Substitutions in an antibody Fv modelled against a pteridine pyrophosphokinase

One glutamate stood out on the target, 2-amino-4-hydroxy-6-hydroxymethyldihydropteridine pyrophosphokinase: it sat on a helix, where the starting antibody's light chain both packed against it and hydrogen-bonded to it. All structures and binding outcomes here were predicted computationally, and none was measured.

Target sequence: MSLDNTTAYLLLGGNLGNRVQNLKDAIAFLAQDAGEIIAQSAVYETAAWGKTDQPAFLNQAVAIETQLTALELLEKALNIEEKLGRIRLEKWGERLIDIDLILFGEEIINIESKLNIPHPYMQDRKFVMKPLAEIAPNVIHPILKKTIFELNCNILDDLNVIKIH

Starting Fv: VH: EVQLVESGGGVVQPGGSLRLSCAVSGFTLSKVQMHWVRQAPGKGLDWVSLIRYDSSEKYYADSVKGRFTISRDSSKNSLYLQMNSLRTEDTALYYCAKSIQRGGLGYSIGFDIWGQGTMVTVSS VL: DIQMTQSPSSLSASVGDRVTITCRASQSIFFFLNWYQQKPGKAPKLLIYVASILASGVPSRFSGSGSGTDFTLTISSLQPEDFATYYCQQNDDSTATFGPGTKVDIK

Co-folded model of the target and the binder:
């Protein structure tokens, strides 16, 4: 456990069940188990990639002040996903909720296939950058050395990401 | 319901070949990392091979590298293990298994769904 | 390559006993350690993943702990249906490694 607070940025997402309530429940668990929620973006909707019979994804970015390390925060996120996903899903490739760590202060962490911070290819995906830029426009990407605002402006991703809340 | 059903096992002489199949139902195989795991009679679990979700990369245990080939056919929702140059030490019950897939940004943890296995006996 | 060891290789215990099984990795795997239960004649079943998270449907008497190289599976009050062999396992996107197993016999 870190003695200092660190601001972490998370992306929440899901396309099954009561999508808005699942986002709210995930935020409540994060506030209980991981730290203080200091910002939440609007909820954004994108089409489900690769499947036509599934609901569109909702995404929301949150900022959390935490005394946890990045690995401890990941462990909490995985536990929350399990708690919320105890409702059995009928189809694979779908998940009740995902909680992805995007940034953790200025840290650069690369544990292949397990934890990569900054999140790989975040700068190329509207569903990540649009909600993140709403709550963290002036945060500097520790590798690309540009603000989140600048990175969001340069995205070439053509997916339709629409604020719905 | 999610199921994995292995088939294609049998008795074969050393140096022979077999092709195992794993029929998948209840999920789309192309979005999932799949594994083969074997268990010799009375022995522990021994990982054999994996294929990543998009089939771009395949990995093998050293003991089978160059002899076994993992593949999948998404149109048949089936996973395969082509086993060549079989040895007596390849005698085992062969399971297919599915990793837990997490996040749209893609990595896997733990094997949450297993088949019941298909027996391969290599003896002269 | 990461080697996994388990201790003990086997044990006998009575219903109601607290049982502890340990697993050691040859190098740090952080908390990315899984536990499986296998009953005779059955496929393995995932019990715990990421060192401590109970898989769906697993009774709360099972718990896991540890990080780095040393991990523990605990059964707080052993039940007759817990007669099985328990395997620890680590995996990434290129390999997986199982421990040798711990056989638990019920007296």
């Amino acid at each position: 456990m870190s003695l200092d607070n660190t601001t972490a940025y998370l992306l929440l997402g899901g396309n099954l069940g009561n999508r808005v309530q699942n986002l709210k429940d995930a935020i409540a668990f994060l506030a209980q188990d991981a730290g203080e929620i200091i910002a939440q973006s609007a909820v954004y909707e994108t089409a489900a990639w690769g499947k036509t019979d599934q609901p569109a994804f909702l995404n929301q970015a949150v900022a959390i002040e935490t005394q946890l390390t990045a690995l401890e925060l990941l462990e909490k996120a995985l536990n929350i996903e399990e708690k919320l996903g105890r409702i059995r899903l009928e189809k694979w490739g779908e998940r009740l909720i995902d909680i992805d760590l995007i940034l953790f202060g200025e840290e650069i962490i690369n544990i292949e296939s397990k934890l990569n911070i900054p999140h790989p290819y975040m700068q190329d995906r509207k569903f990540v950058m649009k909600p993140l830029a709403e709550i963290a426009p002036n945060v500097i990407h520790p590798i690309l050395k540009k603000t989140i605002f600048e990175l969001n402006c340069n995205i070439l991703d053509d997916l339709n990401v629409i604020k719905i809340h | 319901e999610v199921q994995l059903v292995e088939s294609g096992g049998g008795v074969v002489q050393p140096g022979g070949s077999l092709r195992l199949s794993c029929a998948v139902s209840g999920f789309t195989l192309s979005k999932v990392q799949m594994h083969w795991v074997r268990q010799a009679p009375g022995k522990g679990l021994d990982w054999v091979s994996l294929i990543r979700y998009d089939s771009s990369e395949k990995y093998y245990a050293d003991s089978v590298k160059g002899r076994f080939t993992i593949s999948r056919d998404s149109s048949k929702n089936s996973l395969y293990l082509q086993m060549n140059s079989l040895r007596t030490e390849d005698t085992a019950l062969y399971y297919c298994a599915k990793s837990i897939q997490r996040g749209g940004l893609g990595y896997s943890i733990g094997f949450d769904i297993w088949g019941q296995g298909t027996m391969v006996t290599v003896s002269s | 390559d990461i080697q996994m060891t388990q201790s003990p290789s086997s044990l006998s215990a009575s219903v109601g006993d607290r049982v502890t099984i340990t697993c050691r990795a040859s190098q740090s795997i952080f908390f990315f350690l899984n536990w499986y239960q296998q009953k005779p004649g059955k496929a393995p079943k995932l019990l715990i993943y990421v060192a401590s998270i109970l898989a769906s449907g697993v009774p709360s008497r099972f718990s896991g702990s540890g990080s780095g190289t040393d991990f523990t599976l605990t059964i707080s009050s052993l039940q007759p249906e817990d007669f099985a062999t328990y395997y620890c396992q680590q995996n990434d996107d290129s390999t997986a490694t199982f421990g040798p197993g711990t056989k638990v016999d019920i007296k």

The prefixes H: and L: mark the antibody's heavy and light chains, numbered sequentially along each chain, and unprefixed residues belong to the target. That glutamate was Glu82. Each variant was built on the parent sequence, the best design up to that point.

The first variant put serine in place of L:Phe30, which packed on Leu71 and Ile111, and tyrosine in place of L:Asp92, which grazed Ser113 and Lys114. The pair was predicted to worsen binding greatly and was dropped. No reliable pose emerged, so lost hydrophobic packing and crowding by the tyrosine both remained conjectures.

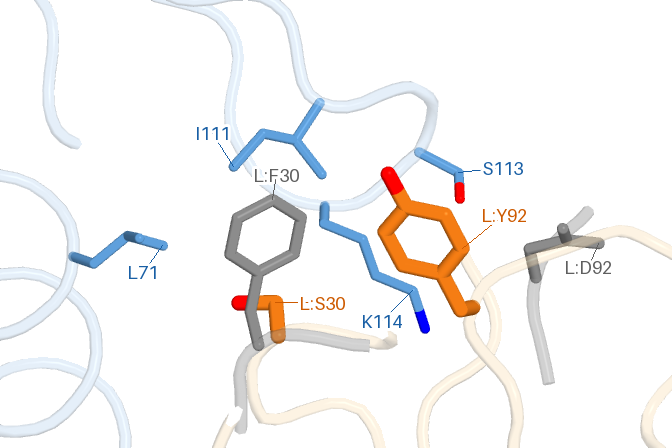
Positions L:30 and L:92 near Leu71, Ile111, Ser113 and Lys114, with the variant overlaid on the earlier pose, old side chains gray, new ones orange and target residues blue. In every panel, a dashed line is a polar contact in that particular model; a bond that most other predictions lack is treated as absent in the text.

In CDR-H3, valine went in place of H:Gly104, which had no stable contact, and phenylalanine in place of H:Leu105, which lay against His119. The modelled complex was much tighter, and this became the parent sequence. The valine packed on Asp100 and Phe127, with a backbone hydrogen bond to Asp100, while the phenylalanine reached Met122 as well as His119. Nearby, H:Tyr107 gained packing on Leu115 and a bond to the Asn116 backbone. Together, the larger side chains probably filled hydrophobic space and settled the loop.

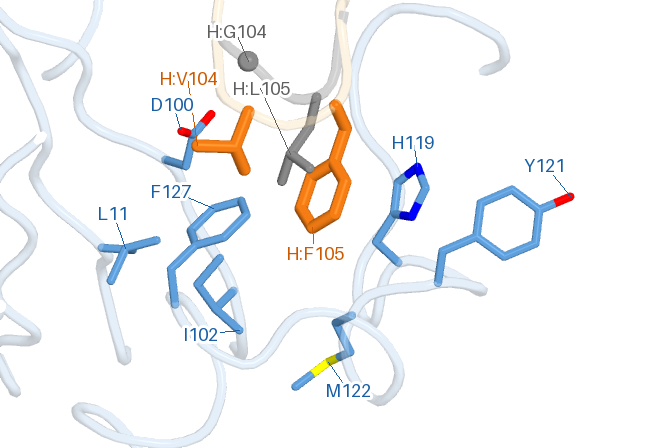
H:Val104 and H:Phe105 with Asp100, His119, Met122 and Phe127.

Next came leucine in place of H:Ile109, which brushed Lys114, and tyrosine in place of L:Phe30, the ring against Leu71 and Ile111. Predicted affinity improved, and both were carried forward. The tyrosine kept the same packing and the leucine only skimmed Leu78 and Lys114. L:Asp93 no longer sat close to the like-charged Glu112, but the contacts offered little other explanation.

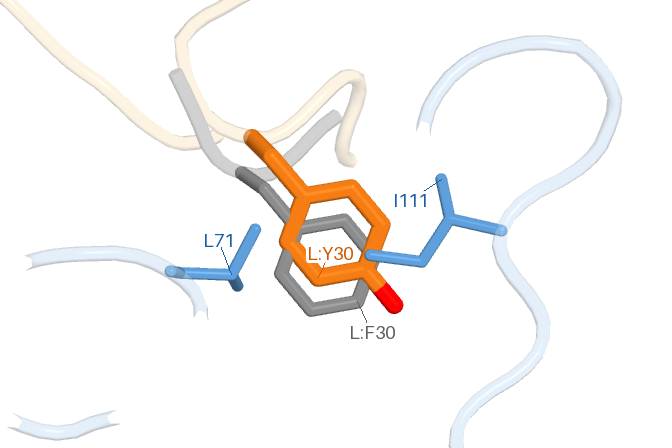
Tyrosine in place of L:Phe30, beside Leu71 and Ile111.

Aspartate in place of H:Gln101, marginally touching Arg95, was paired with leucine in place of L:Phe31, which rested on Leu71 and Glu75. This variant underperformed the parent sequence in prediction and was set aside. The leucine kept both contacts and the aspartate's backbone bonded to Arg95. However, H:Val104 lost Leu11 and its bond to Asp100, and H:Phe105 lost Met122, suggesting an unseated loop tip.

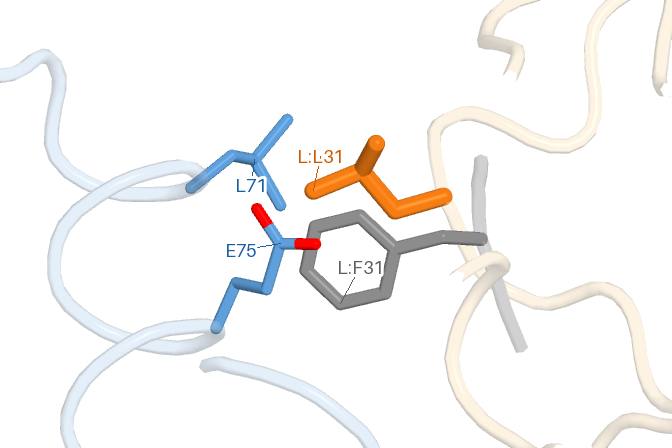
Leucine in place of L:Phe31, beside Leu71 and Glu75.

Another variant had glutamate in place of H:Gly103, whose backbone bonded to Asp98, and serine in place of L:Ile53, which covered Leu78, Asn79 and Glu82. The combination seemed highly unfavorable to modelled binding and was discarded. The glutamate reached Phe57 and Asn59 but brought negative charge close to Asp98, and the H:Val104 bond to Asp100 disappeared. The serine bonded to Asn79 but gave up Leu78. Charge repulsion and lost packing may both have contributed.

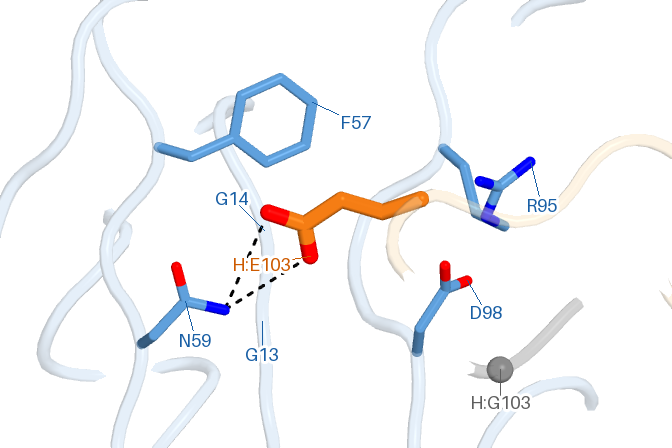
Glutamate in place of H:Gly103 near Phe57, Asn59 and Asp98, with the old binder overlaid on the new pose.

Arginine was then put in place of H:Gly103, the backbone partner of Asp98, with glycine in place of H:Asp112, which grazed Gly93. With these included, the binder was expected to trail the parent sequence, which stayed. The arginine contacted Phe57 and Asn59, and the new glycine made no lasting contact. H:Val104 again lost Leu11 and its Asp100 bond, and H:Phe105 lost Met122, as though the added bulk had displaced them.

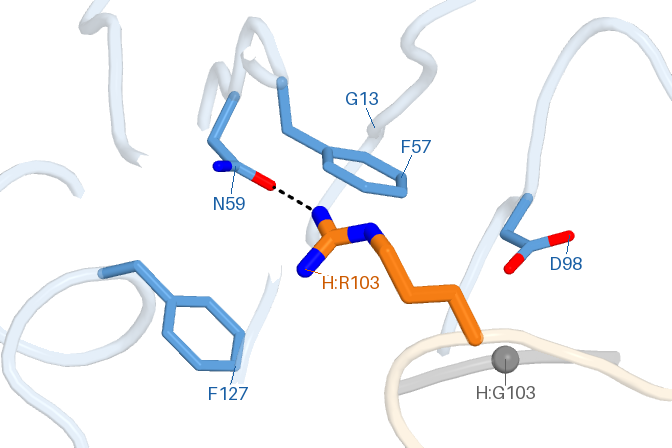
Arginine in place of H:Gly103 near Phe57, Asn59 and Asp98, with the old binder superimposed on the new pose.

Arginine in place of H:Gly103 was also combined with tryptophan in place of L:Ser94, which had no regular target contact. This pair was predicted to worsen binding and was not kept. The arginine formed a salt bridge with Asp98 and the tryptophan packed on Glu112, yet the H:Val104 bond to Asp100 and the H:Phe105 contact with Met122 were lost. Side chains of either charge at H:103 had accompanied loss of that bond, suggesting that the loop needed glycine's small size or flexibility.

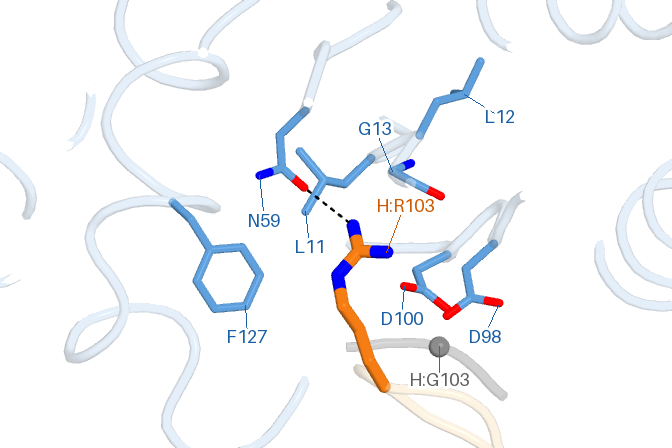
Arginine in place of H:Gly103, with Gly13, Asn59, Asp98 and Asp100.

Methionine went in place of H:Val104, which packed on Leu11 and Phe127, and tryptophan in place of H:Tyr107, which lay along Ser113, Lys114 and Leu115 and bonded to the Asn116 backbone. The computed complex was looser, so the parent sequence stood. The methionine extended to Val128, but the tryptophan retained only Ser113, and H:Phe105 left Met122. The bulkier ring probably fitted the tyrosine's site poorly, though the methionine could not be judged separately.

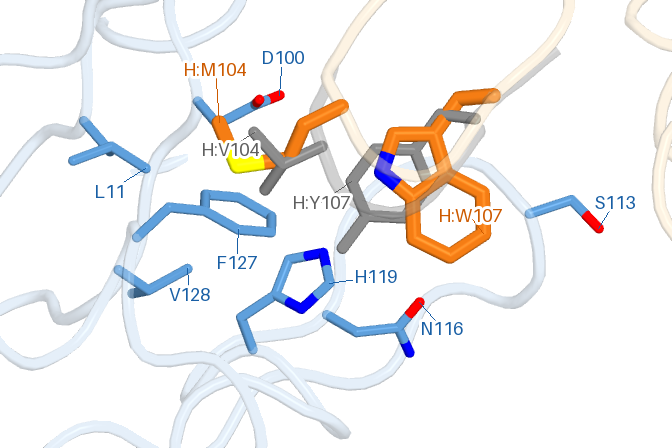
H:Met104 and H:Trp107 with Leu11, Ser113, Asn116, Phe127 and Val128.

Phenylalanine in place of H:Tyr107, the partner of the Asn116 backbone, came with isoleucine in place of framework residue L:Tyr49, which packed on and bonded to Glu82. Predicted affinity was reduced, and neither was retained. The phenylalanine touched Leu78, Ser113 and Lys114 but lost Leu115 and Asn116, while the isoleucine left Glu82 and merely brushed Arg86. Each substitution removed a hydroxyl and a hydrogen bond, a plausible cause.

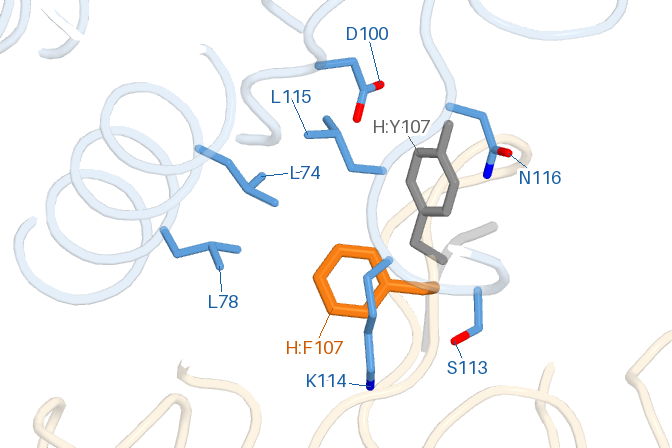
Phenylalanine in place of H:Tyr107, with Leu78, Ser113, Lys114, Leu115 and Asn116.

Alanine in place of H:Val32, which had no consistent target contact, accompanied threonine in place of H:Ser108, whose backbone bonded to Lys114. The variant outperformed the parent sequence in prediction and replaced it. The threonine kept that bond and made a backbone-to-backbone bond with Ser113, H:Tyr107 gained His119, and the alanine stayed clear of the target. The branched threonine may have favored an extended backbone, although an indirect effect of the alanine remained possible.

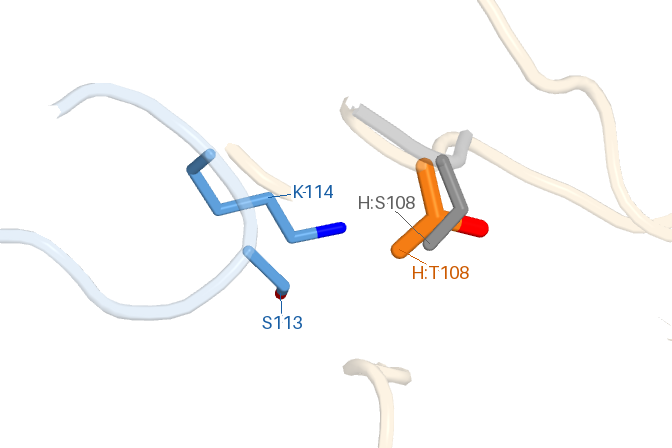
Threonine in place of H:Ser108, beside Ser113 and Lys114.

Valine was tried in place of H:Leu29, which had no persistent contact, with methionine in place of H:Gln101, at the fringe of Arg95. The pair appeared unfavorable to modelled binding and was dropped. Neither position changed its own contacts, but H:Arg102 lost its salt bridge with Asp100 and L:Tyr49 its packing on Glu82. The effect was presumably indirect.

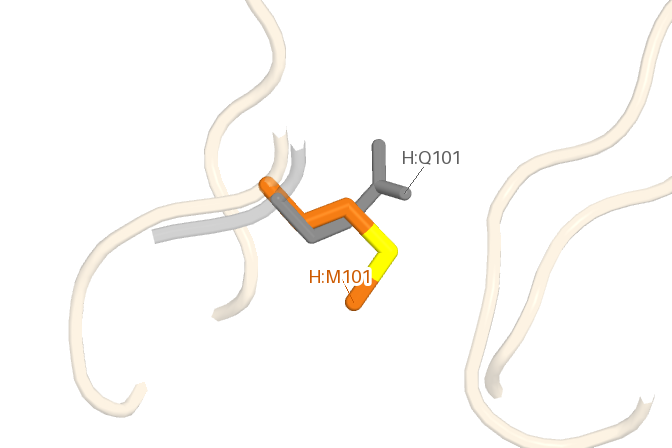
Methionine in place of H:Gln101, with no target residue close enough to be drawn.

Alanine went in place of H:Leu109, lightly touching Leu78 and Lys114, and arginine in place of L:Ile53, which spanned Leu78, Asn79 and Glu82. Carrying both, the binder was expected to fall behind the parent sequence, which was kept. The alanine only grazed Lys114, and the arginine packed on Glu82 without a salt bridge. L:Tyr49 lost Glu82, and L:Ser52 its bond to Glu75. Like serine, arginine at L:53 forfeited Leu78, suggesting that this position suited a compact hydrophobic side chain.

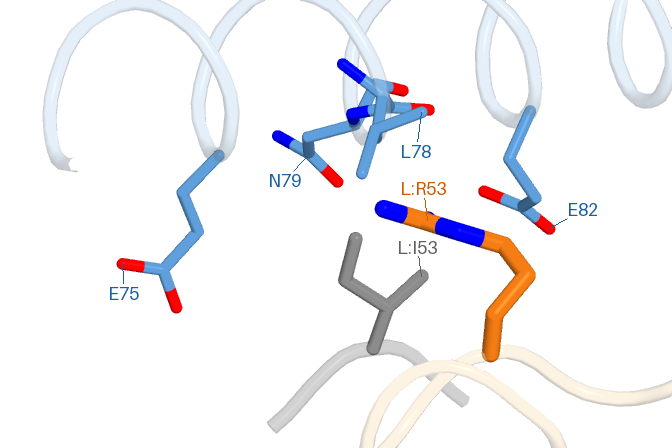
Arginine in place of L:Ile53, with Glu75, Leu78, Asn79 and Glu82.

Tyrosine was put in place of H:Arg102, which formed salt bridges with Glu81 and Asp100 and bonded to the Ile99 backbone, and lysine in place of L:Ser52, the hydrogen-bond partner of Glu75. These were predicted to weaken binding and were not adopted. The tyrosine packed on Leu74 and Leu78 and bonded to the Lys114 backbone, while the lysine formed a salt bridge with Glu75. Those gains probably could not repay the loss of the arginine's polar network.

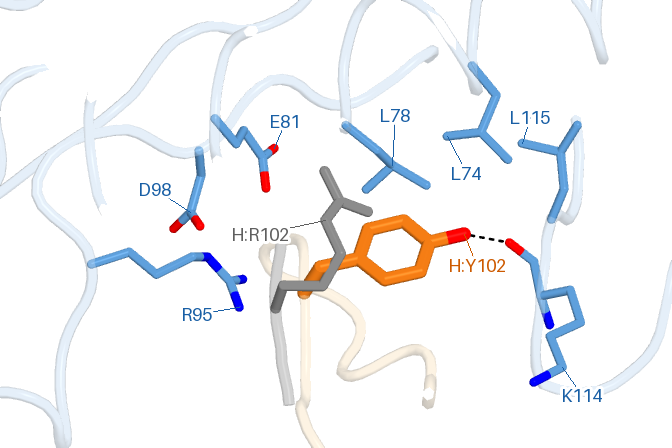
Tyrosine in place of H:Arg102, with Leu74, Leu78, Glu81 and Lys114.

Valine in place of H:Ile100, which skimmed Arg95, was combined with arginine in place of L:Ala55, which just reached Glu82 and Arg86. The modelled complex was much looser, and the parent sequence remained. The valine still skimmed Arg95, and the arginine gained a salt bridge with Glu82 and a backbone bond to Arg86. H:Tyr107, however, lost Leu115 and Asn116. That shift may have mattered, but the contacts did not fully explain so large a drop.

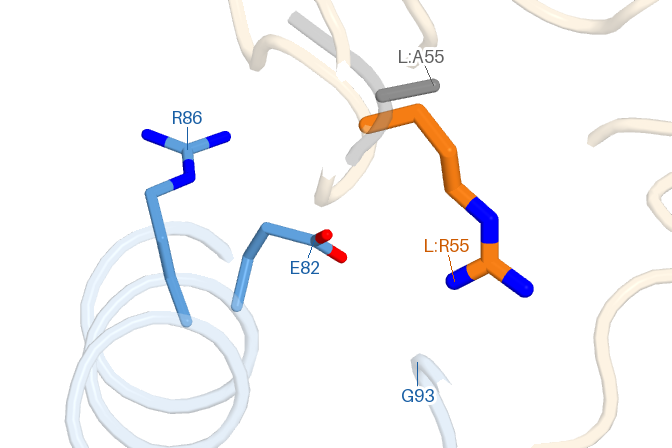
Arginine in place of L:Ala55, with Glu82, Arg86 and Gly93.

The best design overall carried H:Ala32, H:Val104, H:Phe105, H:Thr108, H:Leu109 and L:Tyr30. It was predicted to bind far better than the starting Fv, with a confidently modelled interface.

Final Fv: VH: EVQLVESGGGVVQPGGSLRLSCAVSGFTLSKAQMHWVRQAPGKGLDWVSLIRYDSSEKYYADSVKGRFTISRDSSKNSLYLQMNSLRTEDTALYYCAKSIQRGVFGYTLGFDIWGQGTMVTVSS VL: DIQMTQSPSSLSASVGDRVTITCRASQSIYFFLNWYQQKPGKAPKLLIYVASILASGVPSRFSGSGSGTDFTLTISSLQPEDFATYYCQQNDDSTATFGPGTKVDIK

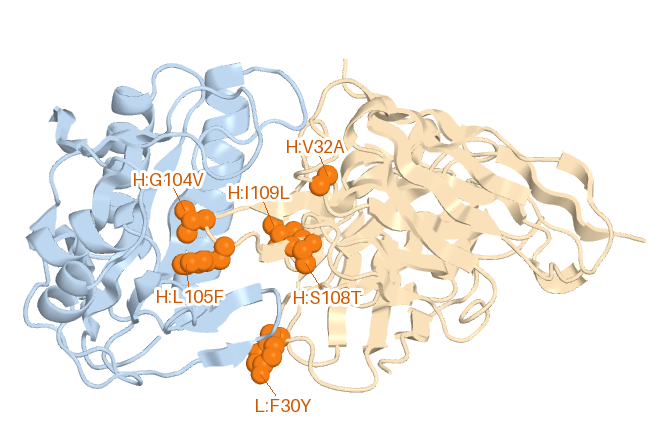
The final complex, with the target pale blue, the binder pale orange and side chains that differ from the start as orange spheres.

Since substitutions came in pairs, individual preferences remained inferences. In CDR-H3, the predictions favored arginine at H:102 for Glu81 and Asp100, glycine at H:103, valine at H:104 against Leu11 and Phe127, and phenylalanine at H:105 against His119 and Met122. They also favored tyrosine at H:107 to reach the Asn116 backbone and threonine at H:108 alongside Ser113 and Lys114. In the light chain, they favored aromatic rings at L:30 to L:32 over Leu71, Leu74 and Ile111, tyrosine at L:49 for Glu82, serine at L:52 for Glu75, and isoleucine at L:53 over Leu78. They disfavored charged bulk at H:103, removal of the tyrosine hydrogen bonds, and new salt bridges that came at the expense of existing CDR-H3 contacts.